# An antibody Fv against small, acid-soluble spore protein I

A single tyrosine, the only one in the target, stood out from a helix between a hydrophobic patch and the start of the chain. Beyond the patch lay a stretch rich in acidic residues. The target was small, acid-soluble spore protein I from Bacilli incertae sedis, and the binder was an antibody Fv, numbered here sequentially along each chain.

Target sequence: MENISIRKYITDSFKGDNESEIKQAIDDTIKEGLEEALPGLGVFMEIIWNNASDELKKELLEILKAHLN

Starting Fv: VH: EVQLVESGGDLVKPGGSLKLSCAASGFTFDYPYDSWVRQTPDKRLEWVATIRYDGSRIYYPDTVKGRFTISRDNAKNTLYLQMSSLKSEDTAMYYCTRSVFSYERFILDMEYWGQGTSVTVSS VL: NIMMTQSPSSLAVSAGEKVTMNCKSSQSIKKKLGGLGDVAWYQQKPGQSPKLLIYWTWARYSGVPDRFTGSGSGTDFTLTISSVQTEDLAVYYCHQKSSLSQQTFGGGTKLEIK

The predicted pose of the binder on its target:
Amino acid sequence: MENISIRKYITDSFKGDNESEIKQAIDDTIKEGLEEALPGLGVFMEIIWNNASDELKKELLEILKAHLN
Amino acid sequence: EVQLVESGGDLVKPGGSLKLSCAASGFTFDYPYDSWVRQTPDKRLEWVATIRYDGSRIYYPDTVKGRFTISRDNAKNTLYLQMSSLKSEDTAMYYCTRSVFSYERFILDMEYWGQGTSVTVSS
Amino acid sequence: NIMMTQSPSSLAVSAGEKVTMNCKSSQSIKKKLGGLGDVAWYQQKPGQSPKLLIYWTWARYSGVPDRFTGSGSGTDFTLTISSVQTEDLAVYYCHQKSSLSQQTFGGGTKLEIK
């Protein structure tokens, strides 16, 4: 079996998608609520974190801290 | 070696009941989804039921909802399909399948299939 | 429910020829982050159970030769065999899983080798 990483799967699957298509995928994934989808959301979060400004990271952390009581 | 073996297929009359079993052996996998898929005499494939290994999620198409119940006994590594109110259109070869999710492969499709057990519903 | 229509229903080719099979969904198959919203392809040889060939629309399952290629998006999906071999005689089924409660197989494409 060829070794296909979840990072490669996610990035290849959404290559060329516009923002609306990506948003729909995130929204639909969260609505379905499958445990098995969490790694895919994790890849998106990794991409965001690795490319976000310090200001955006601070906003994201504020959201997380407010809901991780 | 991994193996799925179905049993319990029979000839039954309309309105009857039947319980199918699927014995699994050789698997060492995380987070399996097990399913039943049937193949009708015209060779079409139909998804019938899906269950998560811990029983937390169970799914049916409308065609069998309320008549069929999928269940799993983890101690025996056995999948079941309890069928009731059987109709002639339920005549098919019934396969059990197993999909295995792993972080390395991320596959939810039906990786493993048994050889099937035959169900005939007729007067 | 999402209908999957396969074409052609059957075909016969000589060994070494290129084959393309199509699967068209009645609604757009929208990707999700968990292996849902993709199309899989299964091969069923005579007298055997189906076997997984392609998952995630394009990924070859373990042991599947390079001659098998999956592609597509939206409503149109294809399976291509670049150089058909005699052992490829089978019925090929597409399968969509837009959610675990919404799964549909196509009617199949029967491939025969002349």
């Amino acid at each position: 079996m060829e070794n296909i990483s979840i990072r490669k799967y996610i990035t290849d699957s959404f290559k060329g998608d516009n923002e609306s298509e990506i948003k729909q995928a995130i929204d639909d994934t969260i609505k379905e609520g499958l445990e098995e989808a969490l790694p895919g959301l994790g890849v998106f979060m990794e991409i965001i974190w690795n490319n976000a400004s310090d200001e955006l990271k601070k906003e994201l952390l504020e959201i997380l801290k407010a809901h991780l009581n | 070696e991994v193996q799925l073996v179905e049993s319990g297929g029979d000839l039954v009359k309309p309105g009857g009941s039947l319980k199918l079993s699927c014995a699994a052996s050789g698997f060492t996998f995380d987070y399996p989804y097990d399913s039943w898929v049937r193949q009708t005499p015209d060779k079409r494939l139909e998804w019938v039921a899906t269950i998560r290994y811990d029983g937390s999620r169970i799914y049916y198409p409308d065609t069998v909802k309320g008549r069929f119940t999928i269940s799993r006994d983890n101690a025996k590594n056995t999948l079941y399909l309890q069928m009731s109110s059987l109709k002639s259109e339920d005549t098919a070869m019934y396969y059990c399948t197993r999909s295995v999710f792993s972080y390395e492969r991320f596959i939810l499709d039906m990786e493993y299939w048994g050889q099937g057990t035959s169900v005939t519903v007729s007067s | 429910n999402i209908m999957m229509t396969q074409s052609p229903s059957s075909l016969a080719v000589s060994a070494g020829e290129k084959v393309t099979m199509n699967c068209k969904s009645s609604q757009s198959i929208k990707k999700k982050l968990g292996g849902l919203g993709d199309v899989a392809w299964y091969q069923q040889k005579p007298g055997q159970s189906p076997k997984l060939l392609i998952y995630w629309t394009w990924a070859r399952y373990s042991g599947v030769p390079d001659r098998f290629t999956g592609s597509g998006s939206g409503t149109d999906f294809t399976l291509t065999i670049s150089s058909v071999q005699t052992e490829d005689l089978a019925v090929y089924y597409c399968h969509q899983k837009s959610s675990l409660s919404q799964q549909t197989f196509g009617g199949g494409t029967k491939l025969e080798i002349k």

All structures and binding effects were computed, not measured, with each verdict resting on a prediction model's assessment of the interface.

At the outset, light-chain Trp56 lay against that tyrosine, target Tyr9, and light-chain Leu33 occupied the hydrophobic patch. Heavy-chain Tyr33 and Arg52 converged on target Glu36. Each mutant was made from the best design so far, the reference, and compared with it.

## The acidic stretch and the hydrophobic patch

Heavy-chain F101H with light-chain K32H left predicted affinity about the same. In CDR-H3, Phe101 had packed against target Glu36, which the histidine only grazed. In CDR-L1, Lys32 had leaned on target Asp28 and formed a salt bridge with Glu32, whereas His32 rested on target Thr29. Neither original contact seemed essential, but the pair was not kept.

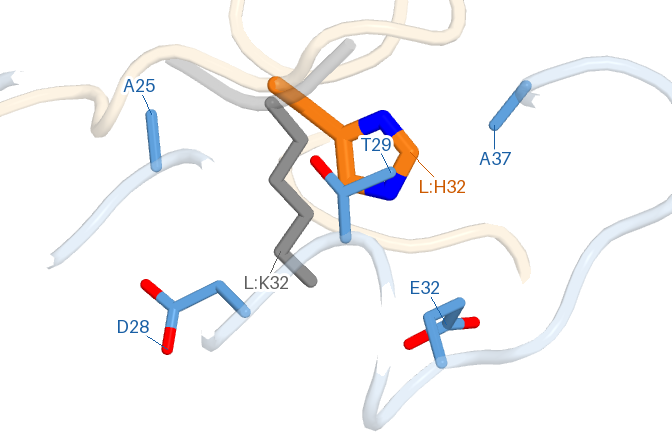
Light-chain K32H near target Asp28, Thr29 and Glu32, with the old side chain in gray, the new one in orange and target residues in blue. Dashes in these pictures mark polar contacts in a single prediction; the text goes by what most predictions agree on, which may be fewer bonds.

The light-chain mutant L33F/Y55F was predicted to bind worse, and the model could not place it reliably. Leu33 of CDR-L1 had nestled among target Ile10, Phe14, Ile26, Thr29, Gly40, Leu41 and Phe44, while framework Tyr55 only brushed target Ile4. A rigid ring may have been too bulky for the leucine's pocket, though the two mutations were not separated.

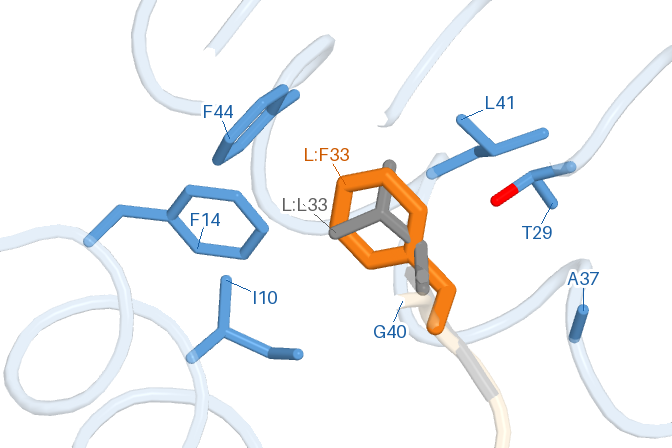
Light-chain L33F with target Ile10, Phe14, Thr29, Leu41 and Phe44.

Heavy-chain F106I made no real difference to computed binding and was set aside. The CDR-H3 phenylalanine had packed against target Ile6 and Tyr9. Isoleucine kept Ile6 and traded Tyr9 for Pro39, apparently an even exchange of nonpolar surfaces.

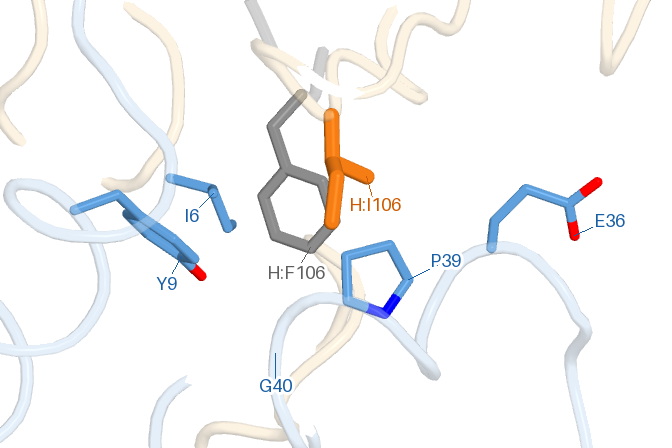
Heavy-chain F106I beside target Ile6, Tyr9 and Pro39.

Predicted affinity decreased with heavy-chain P32Y/Y33R, for which no dependable binding mode emerged. In CDR-H1, Pro32 had made no stable contact, but Tyr33 had both packed against target Glu36 and hydrogen-bonded to it. Arginine might have seemed a natural partner for glutamate, yet heavy-chain Arg52 already supplied that charge. Losing the ring, or reshaping the loop by removing the proline, could have been responsible.

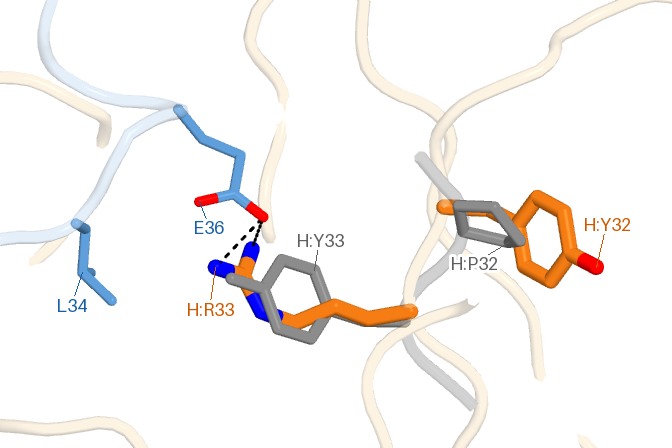
Heavy-chain P32Y/Y33R near target Leu34 and Glu36.

## The light-chain loops and their framework

Light-chain G34E/Y55M was computed to be favorable and became the reference. Gly34 of CDR-L1 had scarcely reached target Glu36 and Ala37, while glutamate packed against both and against target Leu34. Met55 settled on target Tyr9, in place of the tyrosine's glancing contact with Ile4. Heavy-chain Leu108 let go of target Glu36, and light-chain Leu36 of target Leu34. An added acid was an odd fit for this acidic surface, so any benefit from it probably came through packing.

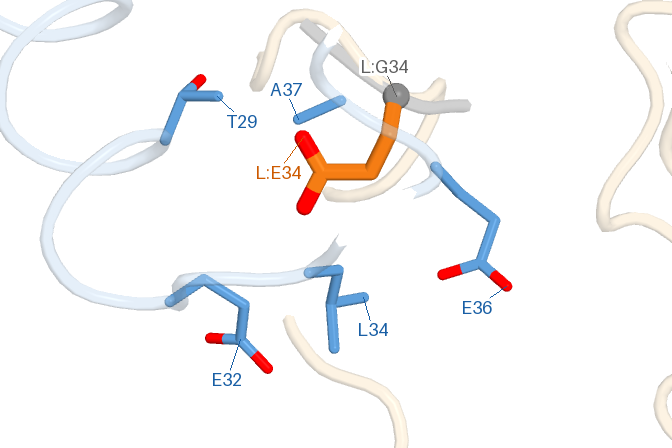
Light-chain G34E with target Leu34, Glu36 and Ala37.

With light-chain K31R/E34D, computed binding held steady, and the reference stood. Arg31 preserved the lysine's hydrogen bond to the backbone of target Ser13, but lost its packing on Phe14 and its salt bridge to Asp17. The shorter Asp34 kept target Ala37 and exchanged Leu34 and Glu36 for Thr29. Together, these conservative replacements appeared to be tolerated.

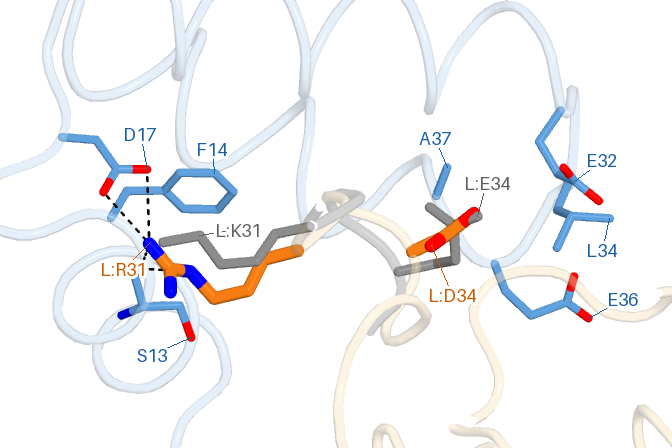
Light-chain K31R/E34D with target Ser13, Phe14, Asp17, Leu34, Glu36 and Ala37.

Light-chain K30R/S62Y was predicted to boost binding and was carried forward. Lys30 of CDR-L1 had packed against target Gln24. Arginine did so too and added a salt bridge to target Asp28, plausibly helped by its broad guanidinium group. In CDR-L2, Ser62 had lacked a steady partner, and tyrosine just reached target Glu2 and Asn3. The salt bridge was the more obvious explanation, although neither mutation was tested alone.

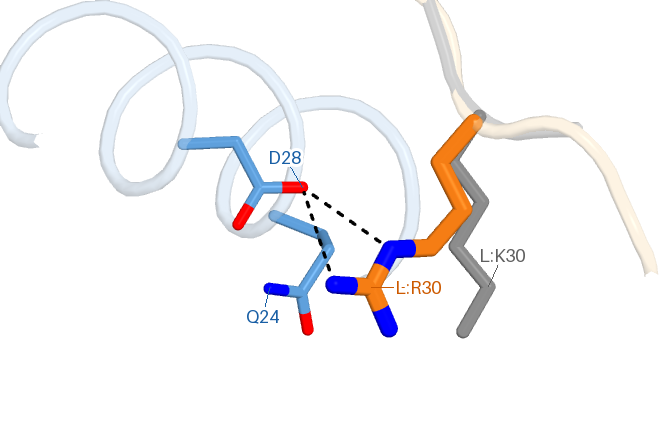
Light-chain K30R beside target Gln24 and Asp28.

Computed binding went down sharply with light-chain R30P/E34Y. Proline gave up the arginine's contacts with target Gln24 and Asp28, and may also have constrained the loop. Tyr34 lost target Glu36 but packed against Thr29, Leu34 and Ala37 and hydrogen-bonded to Glu32. Elsewhere, light-chain Trp58 lost its hydrogen bond to target Ser13. The tyrosine's new contacts evidently did not offset the losses.

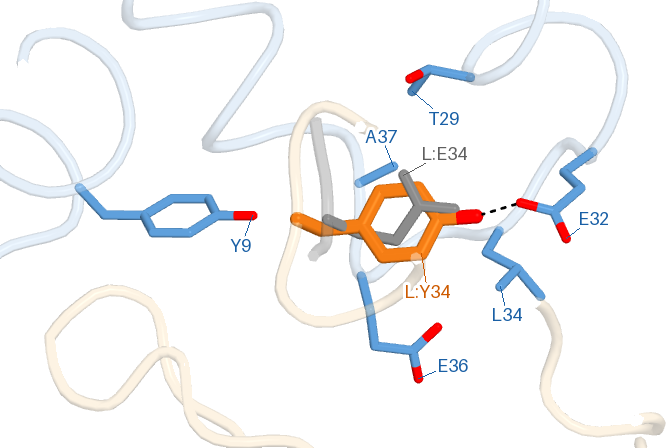
Light-chain E34Y among target Thr29, Glu32, Leu34, Glu36 and Ala37.

Light-chain L33V/L36F was also predicted to bind far worse. Valine retained much of the leucine's pocket and its backbone hydrogen bond to target Thr29, but no longer reached Ile10 or Ile26. Phe36 lay on target Leu34 rather than Glu32, and light-chain Glu34 lost its packing on target Leu34 and Glu36. An underfilled pocket, crowding by the new ring, or both could have explained the drop.

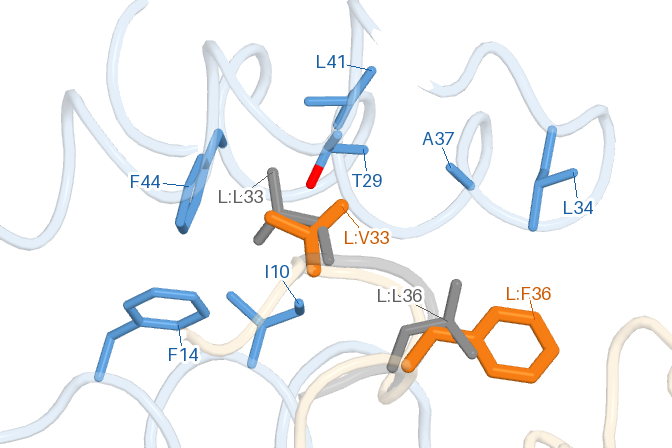
Light-chain L33V/L36F with target Ile10, Phe14, Thr29, Leu34, Leu41 and Phe44.

## The heavy-chain loops

Heavy-chain F106I, tried on the updated reference, again left predicted affinity essentially unchanged and was not adopted. Phenylalanine had spanned target Ser5, Ile6, Tyr9 and Pro39, whereas isoleucine held only Ile6. Neighbors may have compensated, since heavy-chain Phe101 picked up target Pro39 and light-chain Met55 picked up Tyr9.

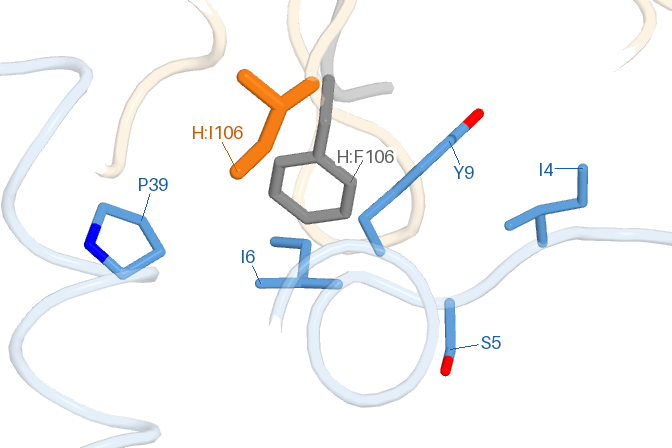
Heavy-chain F106I with target Ser5, Ile6, Tyr9 and Pro39.

Heavy-chain Y33V was computed to be unfavorable. Short and without a hydroxyl, valine could not reproduce the tyrosine's hydrogen bond to target Glu36 and made only marginal contact with it. This single mutation showed that Tyr33 mattered in the model, probably for both its ring and its hydroxyl, consistent with the earlier mutant carrying arginine there.

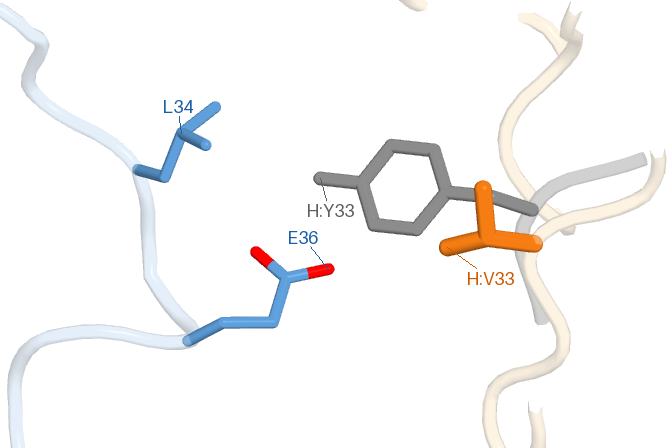
Heavy-chain Y33V near target Leu34 and Glu36.

Heavy-chain F106V with light-chain W58M was predicted to diminish binding. Val106 kept only target Ile6. In CDR-L2, Trp58 had packed against target Tyr9 and Asp12 and hydrogen-bonded to Ser13, while methionine retained just Asp12. Because isoleucine had shed the same contacts at heavy-chain position 106 without penalty, the missing indole was the likelier cause, though valine's smaller size could have contributed.

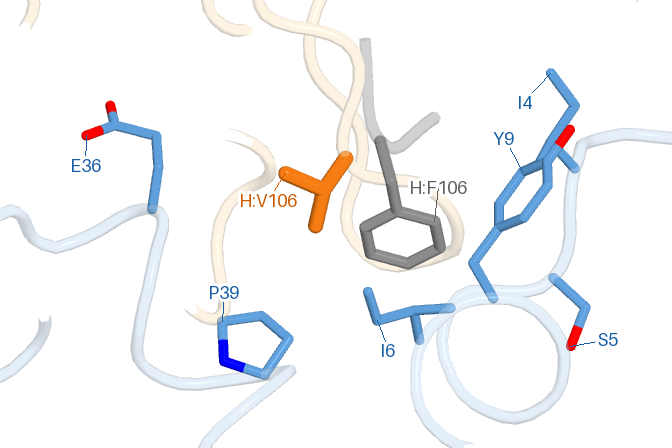
Heavy-chain F106V with target Ser5, Ile6, Tyr9 and Pro39.

## Target Tyr9 and the amino-terminal segment

Predicted affinity increased with light-chain D38N, which became the reference. Asp38 of CDR-L1 had hydrogen-bonded to target Tyr9 in the starting design but had since lost any steady contact, and asparagine restored the bond. A neutral amide may have suited this acidic target better than a carboxylate. CDR-H3 also engaged differently: heavy-chain Tyr103 and Phe106 formed backbone-to-backbone hydrogen bonds with target Ile6 and Ile4, respectively, and heavy-chain Arg105 packed against Ile4.

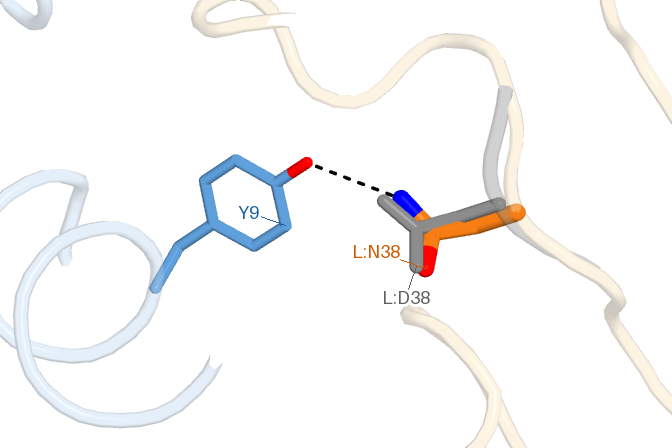
Light-chain D38N beside target Tyr9.

Light-chain R30K/Y62S, which restored two starting residues, was predicted to bind worse. Lysine kept target Gln24 but lost the salt bridge to Asp28. Serine traded the tyrosine's packing on target Ile4 for contacts with Met1 and the backbone of Glu2. The new CDR-H3 backbone bonds disappeared too. This supported the value of the arginine and tyrosine as a pair, without dividing the credit.

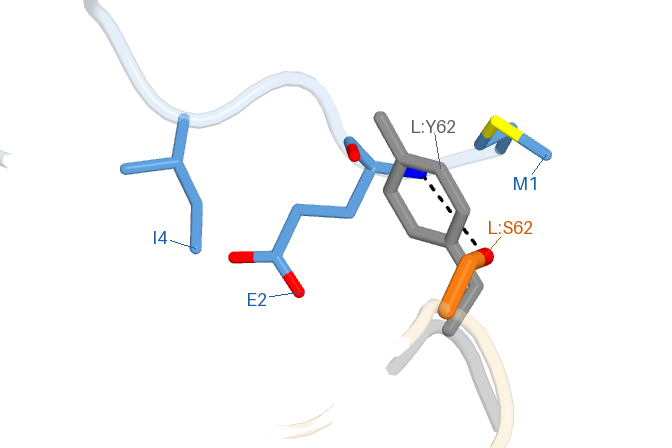
Light-chain Y62S with target Met1, Glu2 and Ile4.

Computed binding went up with heavy-chain R105T/F106I, and both mutations were kept. Thr105 only skimmed target Ile4 and Ser5, where arginine had packed against Ile4. Ile106 moved to target Glu36, giving up the phenylalanine's backbone bond to Ile4 and its packing on Ser5, Ile6 and Tyr9. Heavy-chain Glu104 took over from Tyr103 in pairing with the backbone of target Ile6. The contacts did not readily explain the gain. Since F106I alone had been neutral on earlier references, the threonine or the combination may have let the loop sit better.

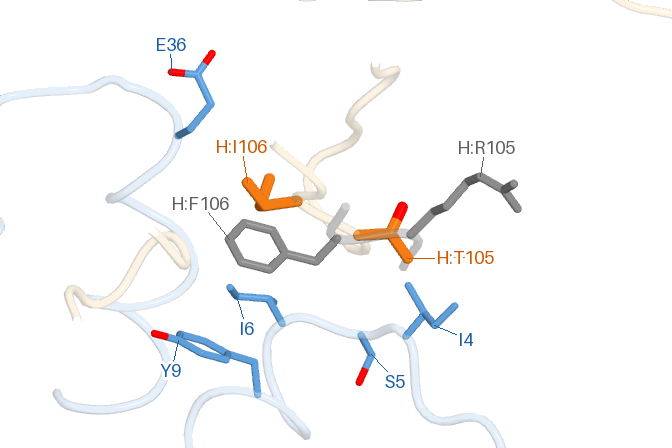
Heavy-chain R105T/F106I with target Ile4, Ser5, Ile6, Tyr9 and Glu36.

## The interface as a whole

That mutant was the best overall, with a confidently modelled interface and far better predicted binding than the start. It carried heavy-chain R105T/F106I and light-chain K30R/G34E/D38N/Y55M/S62Y.

Final Fv: VH: EVQLVESGGDLVKPGGSLKLSCAASGFTFDYPYDSWVRQTPDKRLEWVATIRYDGSRIYYPDTVKGRFTISRDNAKNTLYLQMSSLKSEDTAMYYCTRSVFSYETIILDMEYWGQGTSVTVSS VL: NIMMTQSPSSLAVSAGEKVTMNCKSSQSIRKKLEGLGNVAWYQQKPGQSPKLLIMWTWARYYGVPDRFTGSGSGTDFTLTISSVQTEDLAVYYCHQKSSLSQQTFGGGTKLEIK

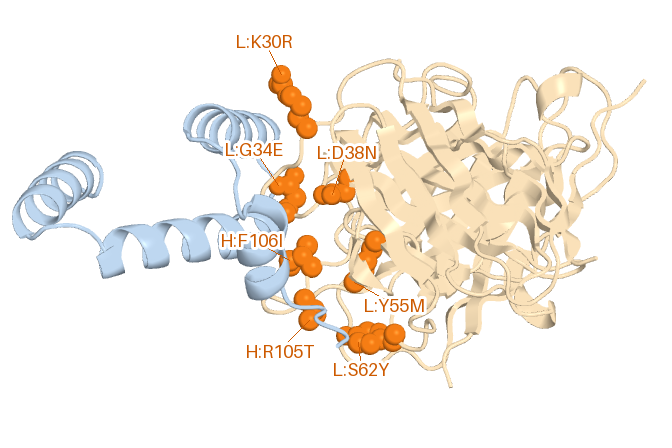
The final complex, with the target in pale blue, the binder in pale orange and side chains that differ from the start as orange spheres.

The predictions favored leucine at light-chain position 33, filling the pocket around target Ile10, Phe14, Leu41 and Phe44. At target Glu36 they favored a hydrogen-bonding aromatic, heavy-chain Tyr33, alongside the unchanged salt bridge from heavy-chain Arg52. Target Tyr9 was best served by a neutral amide at light-chain position 38.

Around those anchors, the preferred designs placed light-chain Arg30 at target Asp28, Trp58 at target Ser13, and Met55 and Tyr62 at target Ile4. Light-chain position 34 accepted glutamate or aspartate, and heavy-chain position 106 accepted phenylalanine or isoleucine, with CDR-H3 backbone pairing to the target's amino-terminal segment.

The clearest thing to avoid was a small nonpolar replacement for heavy-chain Tyr33. On the evidence of paired mutations, the predictions also argued against resizing light-chain Leu33, removing light-chain Trp58, or combining proline at light-chain position 30 with tyrosine at 34.